# Mutations in a nanobody directed at a Vibrio DUF3019 protein

The target was a DUF3019 domain-containing protein from Vibrio.

Target sequence: MTVPILLALFSLSGQGAVLDTPNYIVDIELHCAEGNVSCDNVTYKGVSKRSSNQIILKGHTLHRSCSDGKTPCQFVGYEFVNGKVQYRVFETGLLQVKNNHGVTLIEEQGQWNYDSTSGKE

Starting nanobody, numbered sequentially rather than by an antibody scheme: EVQLQESGGGLVQAGGSLRLSCAASGSIDTVLLMGWYRQAPGKQREVVAVIFSSGIIAYVDSVKGRFTISRDNAKNTVYLQMNSLKPEDTAVYYCNVILNLREIRSEWGKGTLVTVSS

The predicted pose of the binder on its target:
Amino acid sequence: MTVPILLALFSLSGQGAVLDTPNYIVDIELHCAEGNVSCDNVTYKGVSKRSSNQIILKGHTLHRSCSDGKTPCQFVGYEFVNGKVQYRVFETGLLQVKNNHGVTLIEEQGQWNYDSTSGKE
Amino acid sequence: EVQLQESGGGLVQAGGSLRLSCAASGSIDTVLLMGWYRQAPGKQREVVAVIFSSGIIAYVDSVKGRFTISRDNAKNTVYLQMNSLKPEDTAVYYCNVILNLREIRSEWGKGTLVTVSS
């Protein structure tokens, strides 16, 4: 039996991006249908460079509102929650982690990598 | 359930090469991440190279250009080709996978020792 047509037609393989920061490697994968403005099924896979710590979180795309205050307009990144700790990965490549008191635990600028096989400049 | 067996470690002179293998018993199609870690004496275990389920590969800076991670899905095997080895690469190397089965689980191999003599 071959791979089901549904899996082949709706596969999300290759829809990832990896953020490489000084102390972390972070993979972001979206598990939503193509063409959606926002996504509530995003997976964060974090790997510490300095230890064996690994974390897997689920989250959503993060948007600013349009001028009407209601409509999602500007995509700014991704947001994940681990208990009371907030993780944000911005489209600019900033990784930011804050506790429930607003204290920044991690803030690191990284570089995005979208294709490991490199058809790159 | 997945079991990991590493092989290919040993003693090599600086500038030499080794290829580590990690055979997985069971399907690795549910793998979220595959990777190689290492632990030098007196240090914490640290990441060397990872392959994400997207196919994107990342390396730590100290091994970029010298080490290559790859996999052969037909053999359920992950490799780490290590070239231009240096004495500071001496460590126990561990294969790691993160799986999404009934729950997310991290599985580790038993480790294989790499010793690089000057």

All structures and effects on binding were computed, not measured.

## G55R+I98L

Predicted affinity was higher for G55R+I98L than for the starting nanobody, and this mutant became the working design. In CDR2, Gly55 had made no stable contact, whereas Arg55 formed a backbone hydrogen bond with target Ser116. In CDR3, Leu98 still lay against target Ile56 but lost the packing Ile98 had with Gln54. The pair left each mutation's share unresolved.

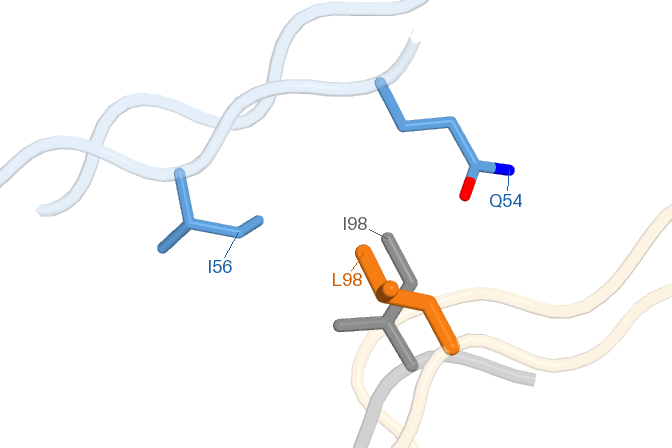
I98L beside target Gln54 and Ile56, with the old side chain gray, the new one orange and target residues blue. Each close-up shows one of several predicted models, with close polar atoms joined by dashes; the discussion ignores those that don't recur across predictions.

## I57N+N96R

I57N+N96R sharply decreased predicted affinity and was discarded. Ile57 in CDR2 had only grazed target Thr117 and Gly119, while Asn96 in CDR3 had hydrogen-bonded to target Gln54. No reliable binding mode emerged. Arginine may have been too long for that polar contact, although either mutation could have been responsible.

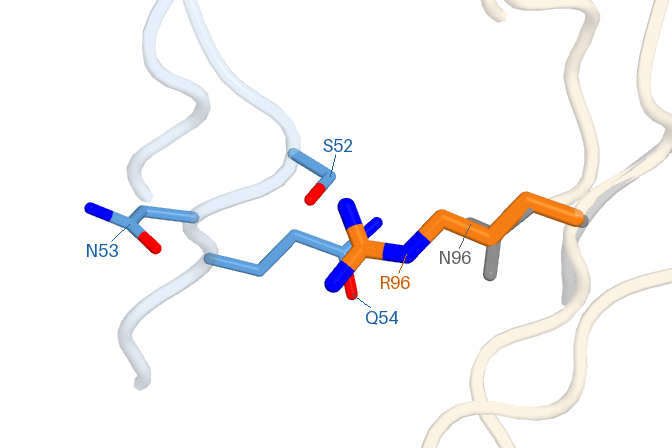
N96R, laid onto the earlier design's pose, with target Ser52, Asn53 and Gln54.

## L33I+R102G

With L33I+R102G, predicted affinity increased, and both mutations were kept. Leu33 in CDR1 had just reached target Val47 and Gln54; Ile33 packed against target Lys45, Val47 and Ile56. Its branched shape plausibly fitted these strand residues better. CDR3 position 102 made no lasting contact as arginine or glycine, though an indirect effect remained possible.

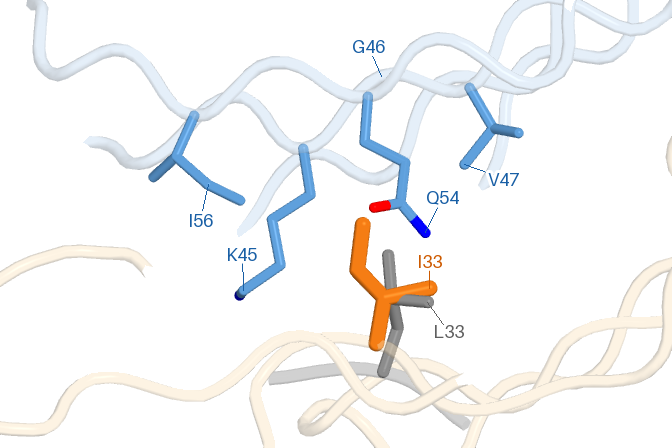
L33I among target Lys45, Val47, Gln54 and Ile56.

## I33L+L98A

The I33L+L98A mutant had lower predicted affinity and was not retained. Leu33 gave up the close fit of isoleucine against target Lys45, Val47 and Ile56. Ala98 only brushed target Gln54 and Ile56, both of which Leu98 packed against in the working design.

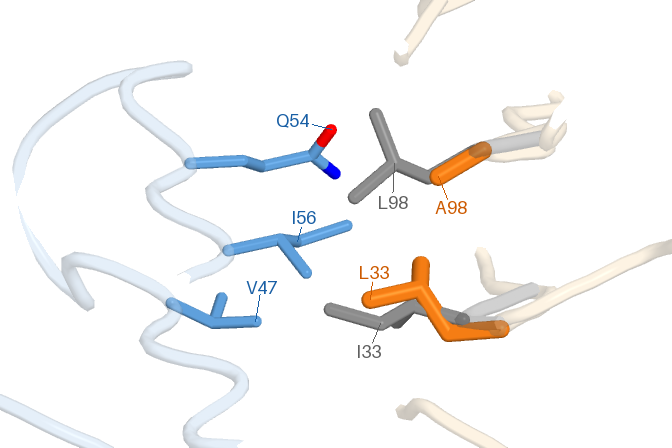
I33L+L98A near target Val47, Gln54 and Ile56, with the old binder laid onto the new pose.

## L98A

L98A alone left predicted affinity essentially unchanged, and the working design kept leucine. Ala98 lost the packing on target Gln54 and Ile56, but binder Ile104 and Trp108 settled against target Ile56 and Ser52, respectively, perhaps compensating. This pointed to I33L as the source of the preceding decrease.

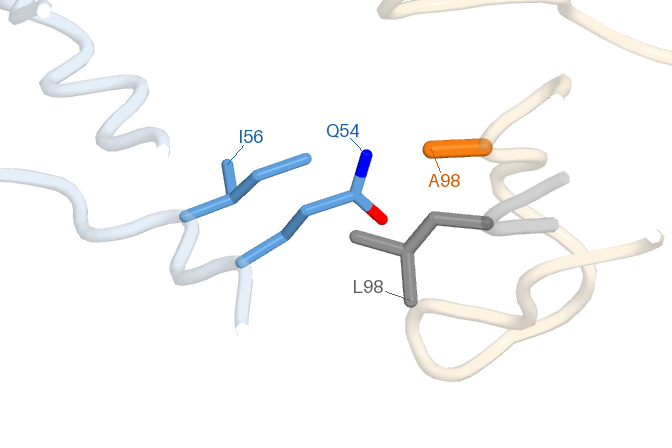
L98A beside target Gln54 and Ile56.

## S53N+I57K

Predicted affinity was much lower for S53N+I57K, which was set aside. Ser53 in CDR2 had hydrogen-bonded to target Lys45, and Ile57 had made marginal contact with target Gly119. The mutant could not be placed reliably, leaving open whether the larger asparagine or the charged lysine was responsible.

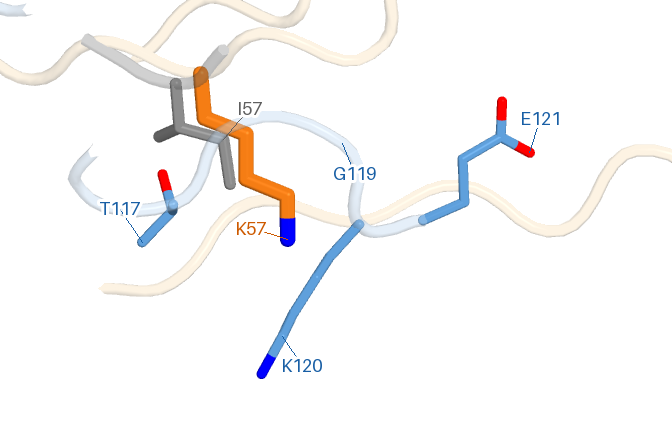
I57K near target Thr117, Gly119, Lys120 and Glu121.

## L32F+I33K

L32F+I33K caused a large decrease in predicted affinity and was rejected. Both CDR1 residues had packed against target Lys45 and Ile56, and Ile33 also against target Val47. No dependable pose remained. Lys33 would bring a positive charge to a largely nonpolar patch beside target Lys45, and Phe32 might crowd it, but these effects were not separated.

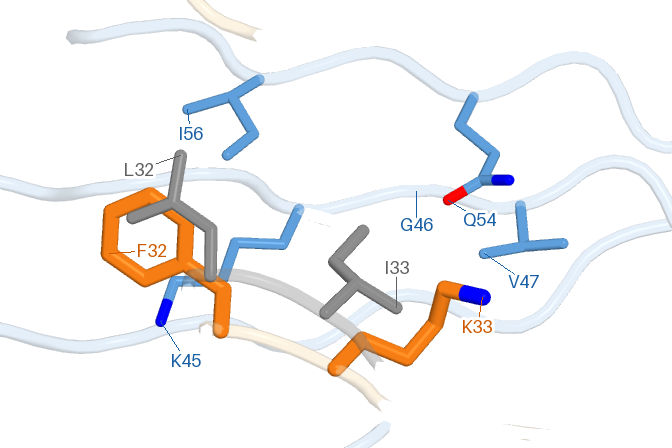
L32F+I33K with target Lys45, Val47, Gln54 and Ile56.

## I57H

Predicted affinity increased with I57H, which joined the working design. Ile57 had skimmed target Gly119, and His57 made no persistent contact, so direct interactions did not explain the gain. Elsewhere, binder Leu32 and Phe52 gained backbone hydrogen bonds with target Lys45, while binder Ser53 and Ser54 lost their bonds to target Lys45 and Asp27. The loops may have seated differently.

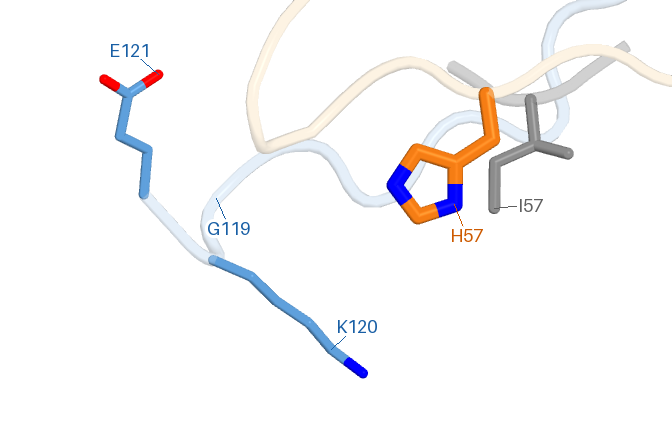
I57H near target Gly119, Lys120 and Glu121.

## S106L

For S106L, predicted affinity was far lower, and serine was retained. Ser106 in CDR3 had lightly touched target Gln54. Leu106 packed against both Ser52 and Gln54 of the target, but the backbone bond between binder Leu32 and target Lys45 disappeared. A bulky nonpolar group probably suited this polar spot poorly, despite the added contact.

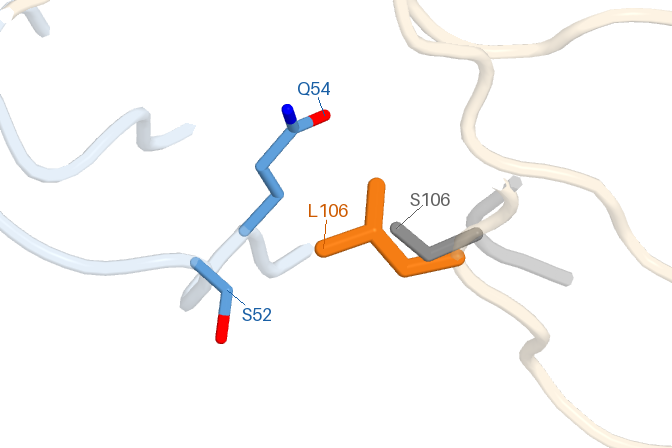
S106L beside target Ser52 and Gln54.

## F52L

F52L greatly decreased predicted affinity and was not carried forward. Phe52 in CDR2 had spanned target Val18, Ile25, Asp27, Lys45 and Val47, and the leucine mutant yielded no trustworthy pose. The broad aromatic ring apparently covered this stretch of strands in a way that a smaller aliphatic group could not.

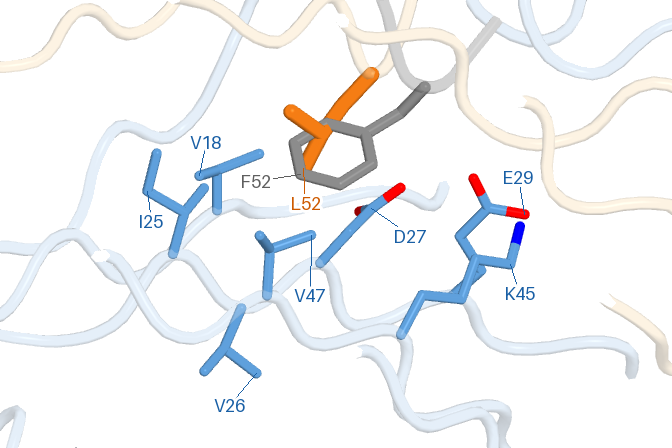
F52L with target Val18, Ile25, Asp27, Lys45 and Val47.

## N96S+S106T

Predicted affinity was lower with N96S+S106T, so neither mutation was adopted. Ser96 hydrogen-bonded to target Gln54 as Asn96 had, and Thr106, like serine, made only glancing contact with it. These similar contacts did not account for the decrease.

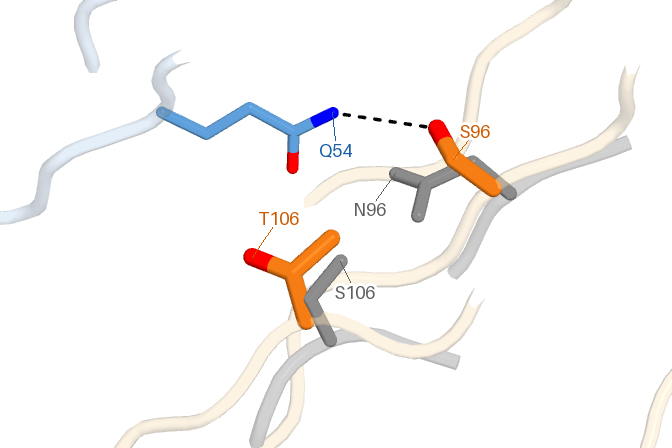
N96S+S106T beside target Gln54.

## R55G

The reversion R55G gave much lower predicted affinity, and arginine stayed. Arg55 had only loosely contacted target Gly14, Ser116 and Thr117, yet without it no credible pose was obtained. Such light contacts hardly explained the loss; glycine may have made CDR2 too flexible.

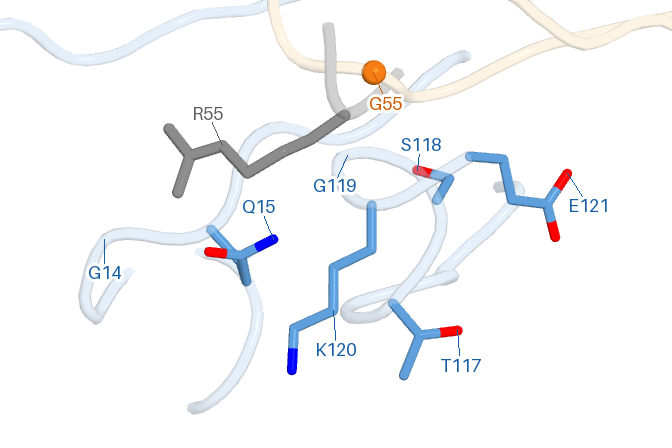
R55G near target Gly14, Gln15, Thr117 and Lys120.

## R55G+L98I

Predicted affinity also decreased steeply for R55G+L98I, which was dropped. The mutant lacked Arg55 beside the target's Gly14 and Ser116 loops, altered the residue lying on target Gln54 and Ile56, and had no well-defined pose. Restoring Ile98 therefore did not offset Gly55.

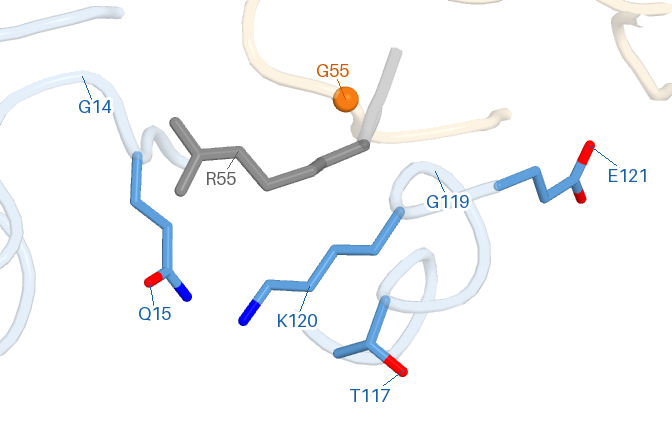
R55G, from R55G+L98I, near target Gly14, Thr117 and Lys120.

## R55P

R55P lowered predicted affinity, though less than glycine had, and was not kept. Of the three target residues that Arg55 had grazed, Pro55 reached only Thr117. Proline may have restrained the loop while lacking the reach and polarity of arginine.

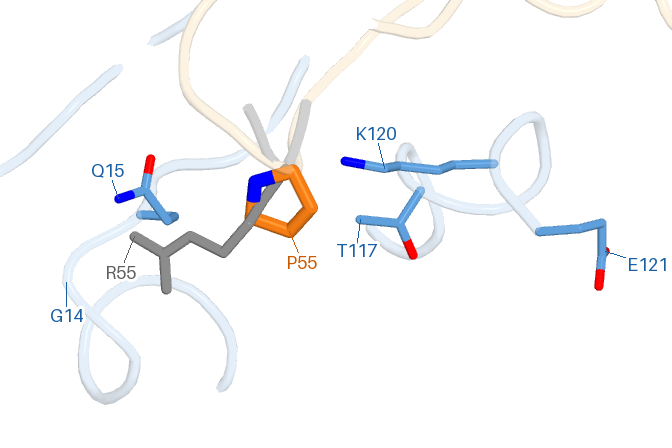
R55P near target Gly14, Thr117 and Lys120.

## R55I+L98N

The R55I+L98N mutant was much lower in predicted affinity and was discarded. It placed a nonpolar residue near target Ser116 and Thr117 and a polar one where Leu98 had met target Gln54 and Ile56. Either mismatch could explain why no reliable complex was modelled.

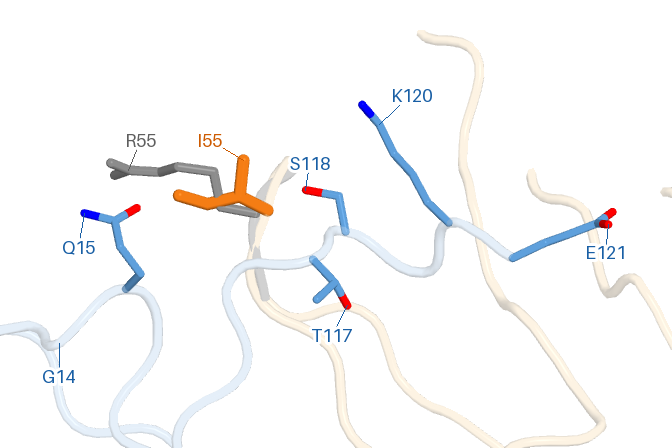
R55I near target Gly14, Gln15, Thr117 and Lys120.

## I33L+R55G

With I33L+R55G, predicted affinity decreased markedly, leaving the working design unchanged. Leu33 again only skimmed target Val47 and Gln54, and Gly55 held no contact. Binder Phe52 also lost its backbone bond to target Lys45 and its packing on target Val47. The result agreed with the earlier losses at both positions.

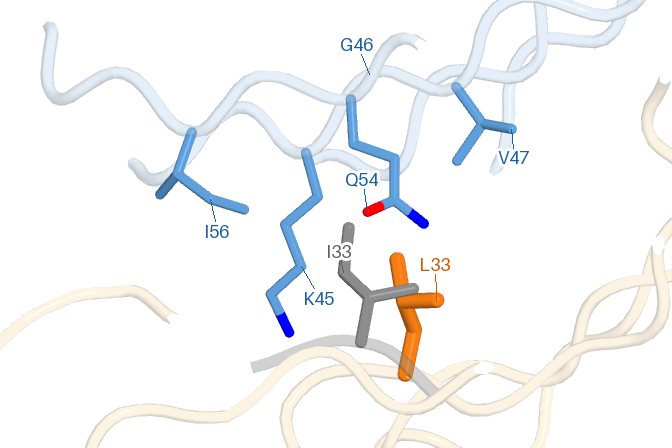
I33L with target Lys45, Val47, Gln54 and Ile56.

## N96A

Predicted affinity was lower for N96A, and asparagine was retained. Alanine could not reproduce the side-chain hydrogen bond to target Gln54, and a new backbone bond from binder Leu98 to that glutamine evidently did not compensate. Because Ser96 had kept the bond in a mutant that also ranked lower, the amide's length and geometry may have mattered too.

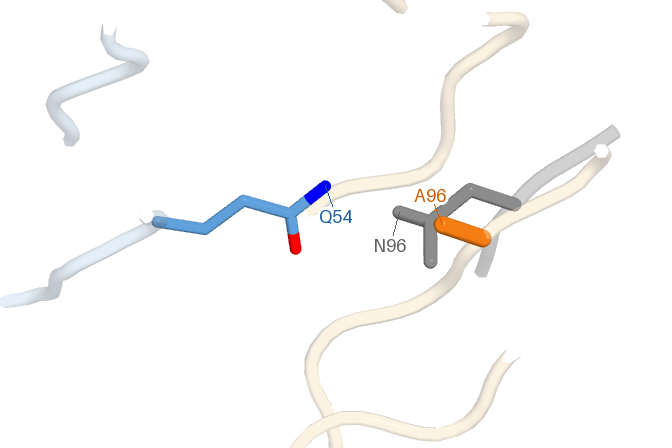
N96A beside target Gln54.

## I56R

I56R increased predicted affinity and entered the working design. In CDR2, binder Ile56 had packed only against target Gly16. Arg56 lay along target Gly16, Ala17, Val18 and Ser116, hydrogen-bonded to the backbone of target Gly14 and Ile28, and formed a salt bridge with target Asp27. Its long chain and charged tip appeared well matched to this mixed surface. Binder Ser53 and Ser54 regained their hydrogen bonds, while the backbone bonds from binder Leu32 and Phe52 to target Lys45 were lost.

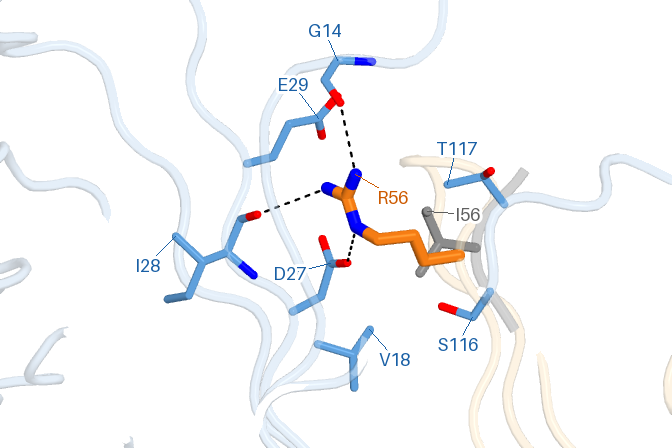
I56R with target Gly14, Val18, Asp27, Ile28 and Ser116.

## Final design

The best design carried L33I+G55R+I56R+I57H+I98L+R102G. Its predicted affinity was much higher than that of the starting nanobody, and its interface was modelled with confidence. In this complex, His57 hydrogen-bonded to target Ser116 and packed against Ser116 and Ser118.

Final sequence: EVQLQESGGGLVQAGGSLRLSCAASGSIDTVLIMGWYRQAPGKQREVVAVIFSSRRHAYVDSVKGRFTISRDNAKNTVYLQMNSLKPEDTAVYYCNVLLNLGEIRSEWGKGTLVTVSS

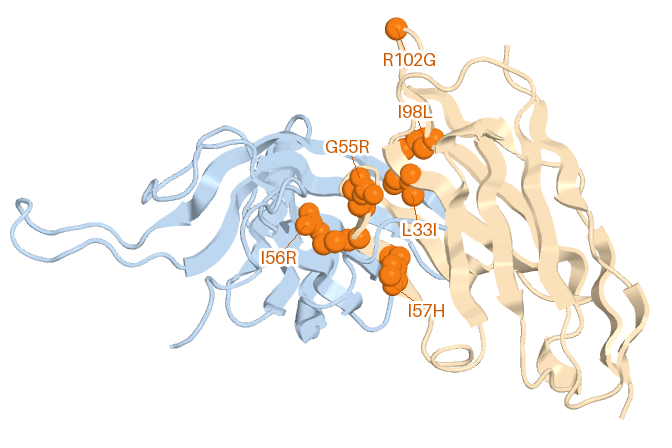
The final complex, with the target pale blue, the binder pale orange and side chains that differ from the start as orange spheres.

## What the predictions favored

The predictions favored nonpolar cover for the target's strands: aromatic binder Phe52 across target Val18, Ile25 and Val47, and branched binder Ile33 against target Lys45, Val47 and Ile56. Binder position 98 was more tolerant, accepting alanine in place of leucine.

Around these patches, they favored polar partners: binder Arg56 for target Asp27 and the nearby backbone, Arg55 and His57 beside the target's Ser116 loop, and Asn96 for target Gln54. Framework contacts, including binder Tyr37 with target Gln54 and binder Lys64 with target Asp20, were present at the start and end but were not tested by mutation.

Changes to avoid in the binder, by these predictions, were leucine at 33, 52 or 106, glycine or proline at 55, and alanine at 96. Lys33, Lys57 and Arg96 appeared only in unfavorable double mutants, so the evidence against each was less direct.